# Shaping a minibinder for a Thermus Roadblock/LAMTOR2 protein

Our target was a Roadblock/LAMTOR2 domain-containing protein from Thermus. Its binding site was mostly helical, mixing small and hydrophobic side chains with scattered charges, and bordered by a strand and loops.

Here is the target's sequence: MVGAEAIEALGREILEALKRRTGAEGEGYVLWGLTPAELITSLTGLAKEVPALVPRLPLYAERIRQGGFTLLVLLVGQEGEVYLVGTEAPLELLPRGVA

And here is the starting binder, 82 residues long: HRIGGYSEEEIVAEFAEAIVTGEPSPELRRLLREHPDEVERRIRRRLDEIRRSGRYSALERRGMIVFYEAAREVLRRVLAEA

Backbone model:
């Protein structure tokens, strides 16, 4: 499994655990970045398409900064409830590739 | 690298709040008015890097591009208000 696919798979495992713990049905998202700043930019872009994220976005950004998160798993319930888990992605798994 | 004494993470967080609320903070307005060229160069550089890089998923690339395009619009609006 290539590095990006490994991080995505970890995120999907976390998402399934989150669904089990909350009992919520809804849309799941897995986001990662090389730095917490990149994660915040990706999350903000998603919020333009997922309105449920907007009311507390500043709080999410603060948590990402404080925790140094580079992986974020979101479950957005059908009534707009938001569950999230942040952690450090194993970025050493990402390809270093020439772009 | 810092712009106007703020780290990239602080600037990104200020832009994120401005983008979702529609109202740039007084601190962000001041930063954009005092360092508009440096902020624009960073936005342009980041967009180029994001578009060329193979490191991001399609979802992440799209989100980051949306963010920086929105940030450029915030910059333009703040400067037009002056």
């Amino acid at each position: 499994m290539v590095g990006a696919e490994a991080i995505e798979a970890l995120g999907r495992e976390i998402l399934e655990a989150l669904k089990r713990r909350t009992g919520a049905e809804g849309e799941g998202y897995v986001l990662w970045g090389l730095t917490p700043a990149e994660l915040i930019t990706s999350l903000t872009g998603l919020a333009k398409e997922v309105p449920a994220l907007v009311p507390r976005l500043p709080l999410y950004a603060e948590r990402i900064r404080q925790g140094g998160f580079t992986l974020l798993v979101l479950l957005v319930g059908q009534e707009g409830e938001v569950y999230l888990v942040g952690t450090e992605a194993p970025l050493e798994l990402l390809p270093r590739g020439v772009a | 690298h810092r712009i106007g004494g703020y780290s990239e993470e602080e600037i990104v967080a200020e832009f994120a709040e401005a983008i979702v609320t529609g109202e740039p903070s007084p601190e962000l307005r001041r930063l954009l008015r005092e360092h508009p060229d440096e902020v624009e160069r960073r936005i342009r550089r980041r967009l180029d890097e994001i578009r060329r890089s193979g490191r991001y998923s399609a979802l992440e690339r799209r989100g980051m591009i949306v963010f920086y395009e929105a940030a450029r619009e915030v910059l333009r609006r703040v400067l037009a208000e002056a």

Every structure and every change in binding came from a computer prediction, not a lab measurement. Each trial made mutations in the best binder so far, which I'll call the reference.

## The target's strand and neighboring helices

Trial 1 changed valine 20 to isoleucine and glutamate 60 to glutamine, and came out far ahead in the prediction. On the binder's first helix, the larger Ile20 kept valine's contact with target Leu57 and also reached Val54. On its fourth helix, Gln60 still lay against target Leu31 and Trp32 and hydrogen-bonded to the Trp32 backbone, but added a hydrogen bond to Ser42. Either mutation could explain the gain, and both entered the reference.

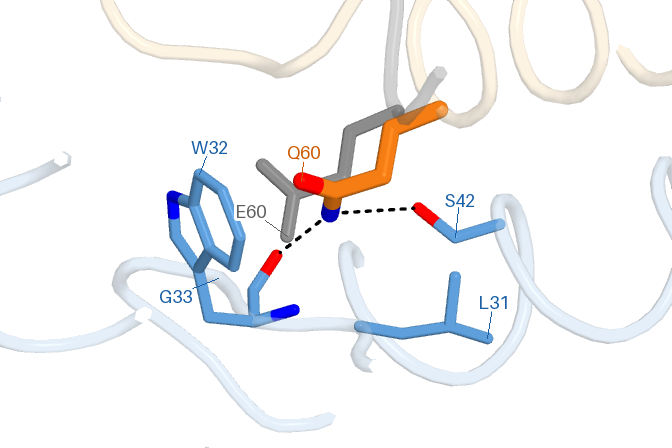
Glutamate 60 to glutamine, with the old side chain gray, the new one orange, and target Leu31, Trp32, Gly33 and Ser42 blue. Each close-up shows one of several predicted models, with close polar atoms joined by dashes; the description keeps to bonds found in a majority of the models.

Trial 2, glutamine 60 to alanine with glycine 63 to leucine, was much less likely to bind, by the model. No reliable placement emerged, so we can only infer why. Alanine cannot make glutamine's side-chain hydrogen bonds, and leucine may have crowded target Gly45 and Leu46, which the glycine had just grazed.

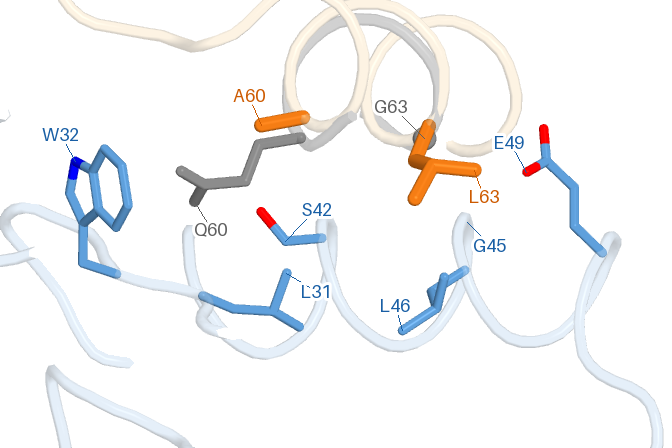
Glutamine 60 to alanine and glycine 63 to leucine, overlaid on the earlier pose near target Trp32, Ser42, Gly45 and Leu46.

In trial 3, isoleucine 20 to threonine and tyrosine 68 to aspartate were predicted to destabilize the complex severely. The binder's position became uncertain. Ile20 had rested against target Val54 and Leu57, and Tyr68 against Thr41, so smaller, more polar replacements probably sacrificed packing.

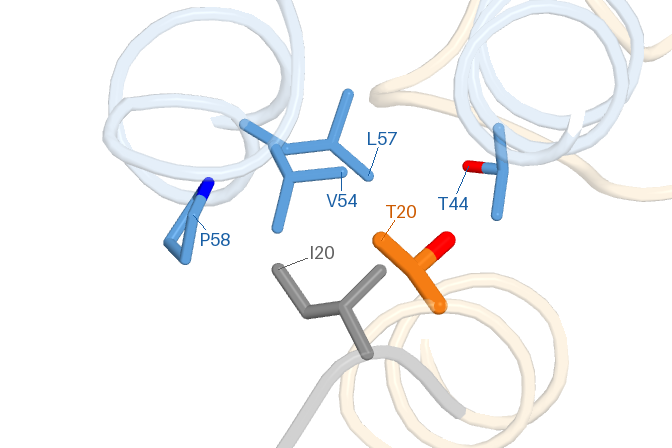
Isoleucine 20 to threonine, overlaid on the earlier pose near target Val54 and Leu57.

Trial 4 took arginine 46 to lysine and arginine 62 to isoleucine, and was expected to reduce affinity sharply. There was no trustworthy complex to inspect. In the reference, Arg46 had no consistent partner, whereas Arg62 formed a salt bridge with target Glu49, making that lost charge the likelier cause.

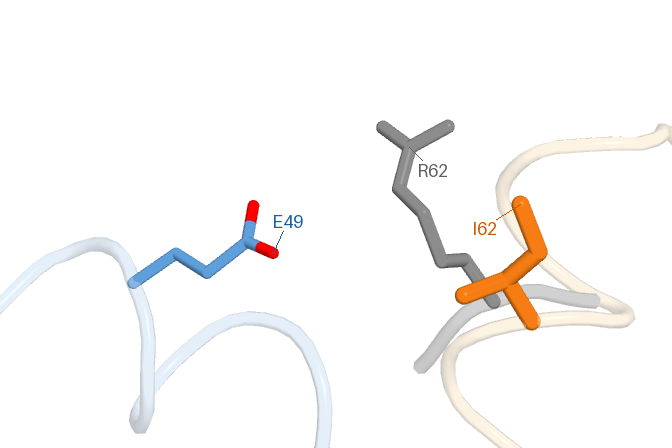
Arginine 62 to isoleucine, beside target Glu49.

## The binder's first and fourth helices

Trial 5, alanine 13 to glutamine with leucine 59 to methionine, came out about level in the prediction. Where alanine had made no lasting contact, Gln13 touched target Ala61 and hydrogen-bonded to Arg65. Position 59 traded target Tyr29 and Leu46 for Leu31. The new contacts brought no net benefit, and neither mutation was kept.

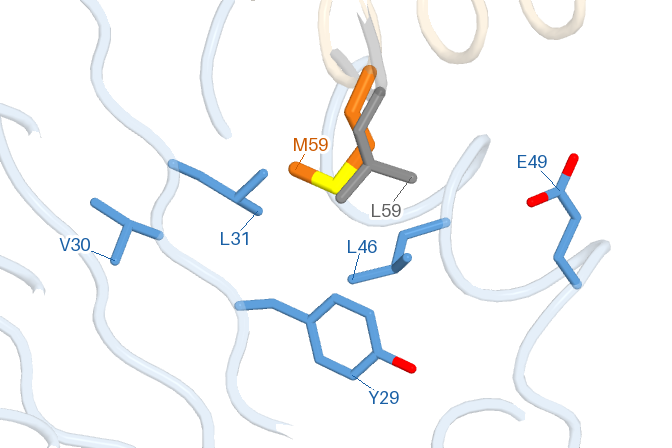
Leucine 59 to methionine, among target Tyr29, Leu31 and Leu46.

With glutamate 9 to asparagine and methionine 64 to phenylalanine, trial 6 fell far behind in the prediction. The model could not place it with confidence. Glu9 had met target Pro36, Ala37 and Arg65, while Met64 had fitted against Glu38, Thr41 and Ser42. Perhaps asparagine was too short, or a rigid ring could not follow the surface as methionine did.

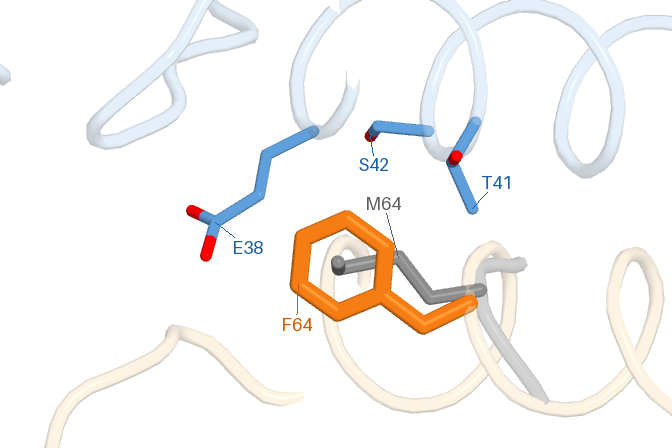
Methionine 64 to phenylalanine, near target Glu38, Thr41 and Ser42.

Trial 7 made one mutation, glutamate 9 to tryptophan, and was expected to reduce affinity greatly. The ring kept contact with target Pro36 and Arg65 but exchanged Ala37 for Ile40. Since Arg65 is positively charged, removing a nearby negative charge may have hurt, both here and with the earlier asparagine.

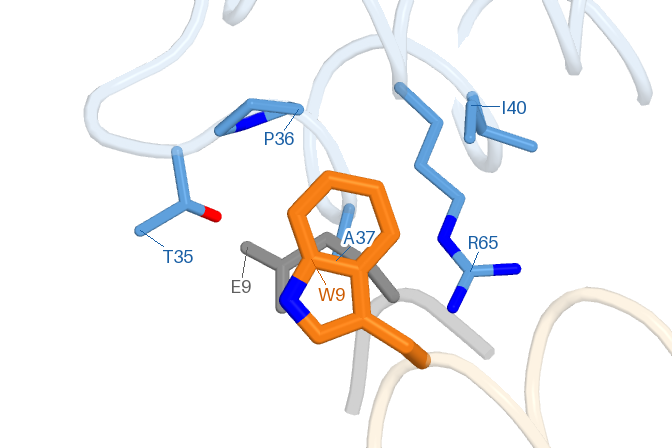
Glutamate 9 to tryptophan, with target Pro36, Ala37, Ile40 and Arg65.

In trial 8, alanine 16 to aspartate and methionine 64 to serine made binding far less likely, by the model. No dependable arrangement was found. Aspartate may have forced a charge against target Thr44, where alanine had sat, while serine probably could not fill methionine's space beside Thr41.

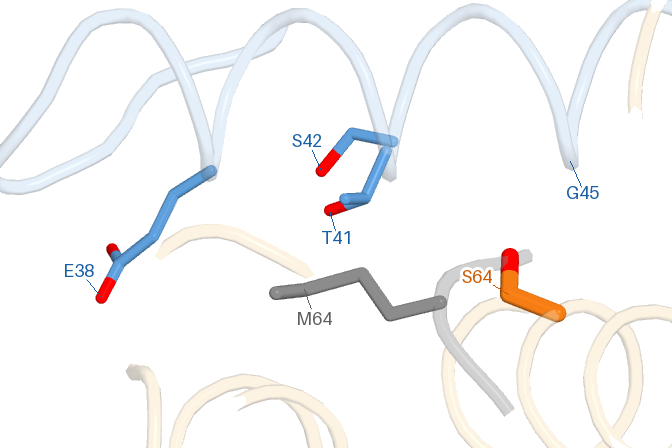
Methionine 64 to serine, overlaid on the earlier pose near target Glu38, Thr41 and Ser42.

Trial 9 paired leucine 59 to methionine with glutamine 60 to arginine, and was predicted to destabilize the complex strongly. The binding geometry was unresolved. Because Met59 had been tolerated in trial 5, suspicion fell on Arg60, probably too long for glutamine's place by target Trp32 and Ser42.

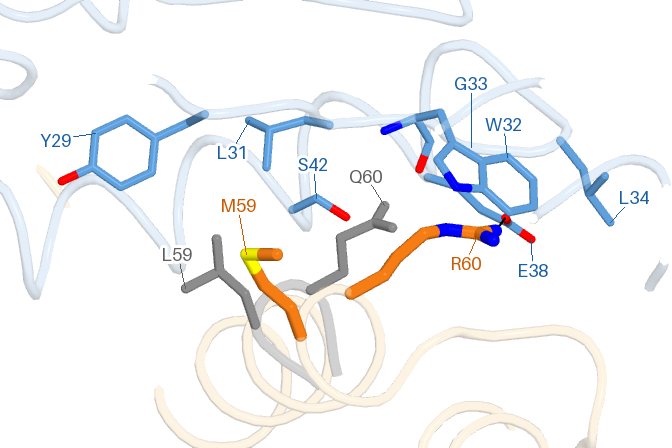
Glutamine 60 to arginine and leucine 59 to methionine, near target Tyr29, Leu31, Trp32 and Ser42.

Trial 10, alanine 13 to tyrosine with arginine 46 to threonine, left expected affinity about unchanged. Tyr13 reached target Ala37, Ile40 and Arg65, but binder Glu9 lost its contacts with Pro36 and Arg65, so gains may have offset losses. Thr46 found no regular partner, suggesting again that Arg46 was dispensable. The reference remained the design from trial 1.

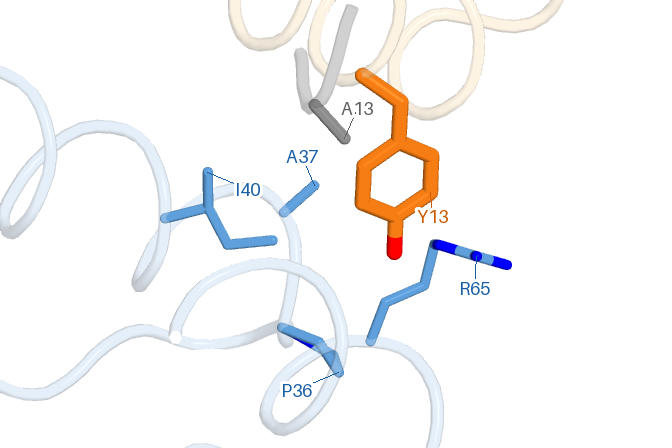
Alanine 13 to tyrosine, beside target Pro36, Ala37, Ile40 and Arg65.

Trial 11 changed isoleucine 20 to valine and glutamine 60 to leucine, and came out far behind in the prediction. Val20 only brushed target Thr44 and Leu57. Leu60 nestled among target Leu31, Trp32, Leu39 and Ser42, with a backbone hydrogen bond to Ser42, but the bond to Trp32 was gone. Thinner packing at 20, the missing amide at 60, or both could have been responsible.

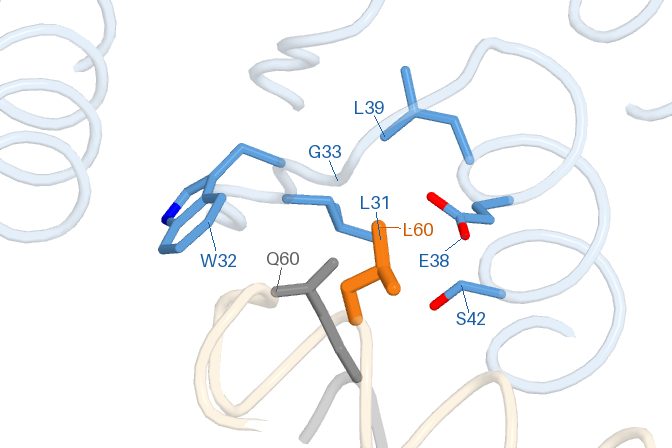
Glutamine 60 to leucine, among target Leu31, Trp32, Leu39 and Ser42.

## The binder's loop and the helical face beside it

In trial 12, serine 57 to phenylalanine was predicted to destabilize the complex greatly. This loop residue still touched target Trp32 and now also met the target's Glu8. A bulky, nonpolar ring may have been poorly suited to that charged neighbor, though the contacts alone did not explain so large a loss.

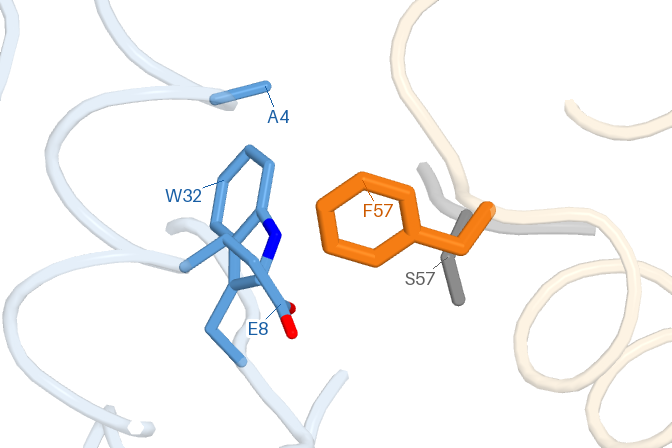
Serine 57 to phenylalanine, near target Ala4, Glu8 and Trp32.

Trial 13, isoleucine 20 to arginine with tyrosine 68 to phenylalanine, was far less likely to bind, by the model. The prediction settled on no clear orientation. Arginine would have brought a charge to the target's hydrophobic Val54 and Leu57, a plausible cause, although losing the hydroxyl of binder Tyr68 may also have mattered.

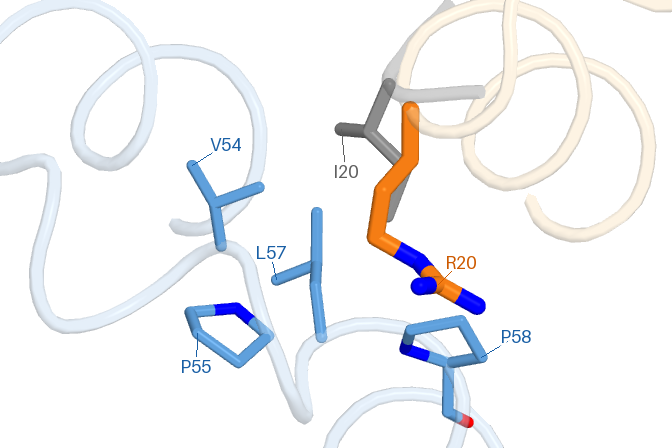
Isoleucine 20 to arginine, overlaid on the earlier pose near target Val54, Leu57 and Pro58.

Trial 14 changed valine 12 to methionine, and a large drop in affinity was expected. Valine had sat against target Ile40 and Thr41; methionine kept Thr41 but met Ala37 in place of Ile40. Both side chains are hydrophobic, so valine's compact, branched shape was probably what suited this spot.

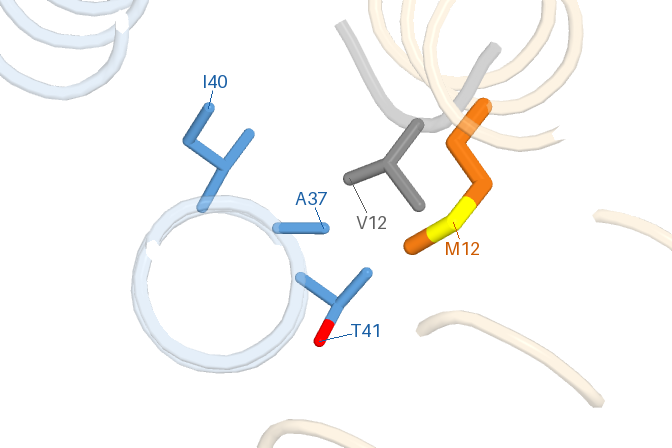
Valine 12 to methionine, with target Ala37, Ile40 and Thr41.

Trial 15 changed tyrosine 56 to phenylalanine and was expected to enhance affinity. The ring stayed against target Glu38 but gave up its hydrogen bond there, while binder Arg55 gained contact with target Gly97. That hydrogen bond may not have repaid the cost of taking polar groups out of water. Phe56 joined the reference.

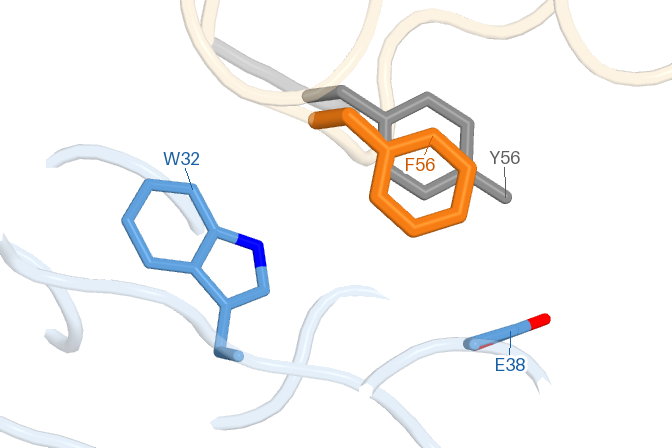
Tyrosine 56 to phenylalanine, beside target Trp32 and Glu38.

Trial 16, phenylalanine 56 to tyrosine with glycine 63 to asparagine, came out behind in the prediction. Tyr56 regained its hydrogen bond to target Glu38, and Asn63 touched Ser42, Gly45 and Leu46. However, binder Arg55 lost its salt bridge to target Glu38 and its backbone hydrogen bond to Trp32. Restoring tyrosine could alone account for the setback, leaving asparagine's effect unclear. The reference stood.

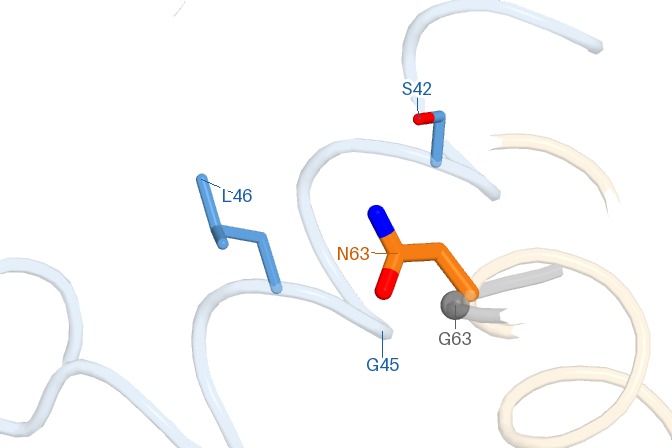
Glycine 63 to asparagine, near target Ser42, Gly45 and Leu46.

In trial 17, alanine 13 to valine and glutamate 17 to asparagine were predicted to stabilize the complex. Alanine had only skimmed target Arg65, whereas Val13 leaned on Ala61 and Arg65. Asn17 met target Pro58, where glutamate had held no persistent contact in the reference. Binder Glu9 also gained a hydrogen bond to the target's Ala37 backbone, although binder Glu10 lost a salt bridge to Arg65. The pair may have seated the first helix more snugly, and both were kept.

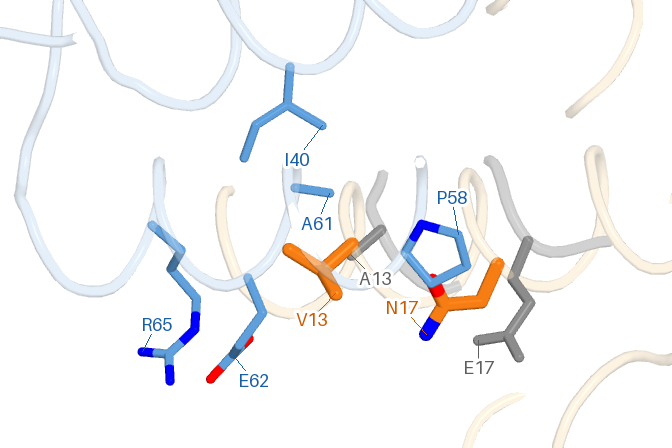
Alanine 13 to valine and glutamate 17 to asparagine, with target Pro58, Ala61 and Arg65.

## The whole interface

That last reference was the best design overall, far ahead of the start in the prediction. It carried Val13, Asn17, Ile20, Phe56 and Gln60.

Here is its sequence: HRIGGYSEEEIVVEFANAIITGEPSPELRRLLREHPDEVERRIRRRLDEIRRSGRFSALQRRGMIVFYEAAREVLRRVLAEA

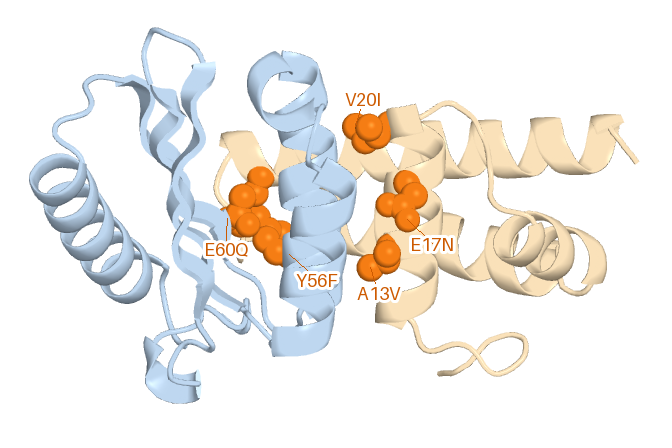
The final complex, with the target pale blue, the binder pale orange, and side chains that differ from the start as orange spheres.

So what did this target want? Along the binder's first helix, the predictions favored compact hydrophobic side chains: valine at 12 against target Ile40 and Thr41, alanine at 16 against Thr44, and isoleucine at 20 against Val54 and Leu57. They also favored glutamate at 9 near target Arg65, and Val13 together with Asn17.

In the binder's loop, they favored a small serine at 57 and a ring without a hydroxyl at 56. On the fourth helix, the preferred set was a hydrogen-bonding glutamine at 60 for target Trp32 and Ser42, a positive charge at 62 for Glu49, and a flexible methionine at 64 with tyrosine at 68 around Thr41. Many of these preferences rested on paired mutations, so hold them loosely.

The clearest predicted penalties came from extra bulk at binder positions 9, 12 and 57. Designs with a new charge at 16, 20 or 68, or with alanine, leucine or arginine at 60, also fared poorly. Overall, the predictions favored side chains matched to the local shape and polarity over those that simply touched more of the target.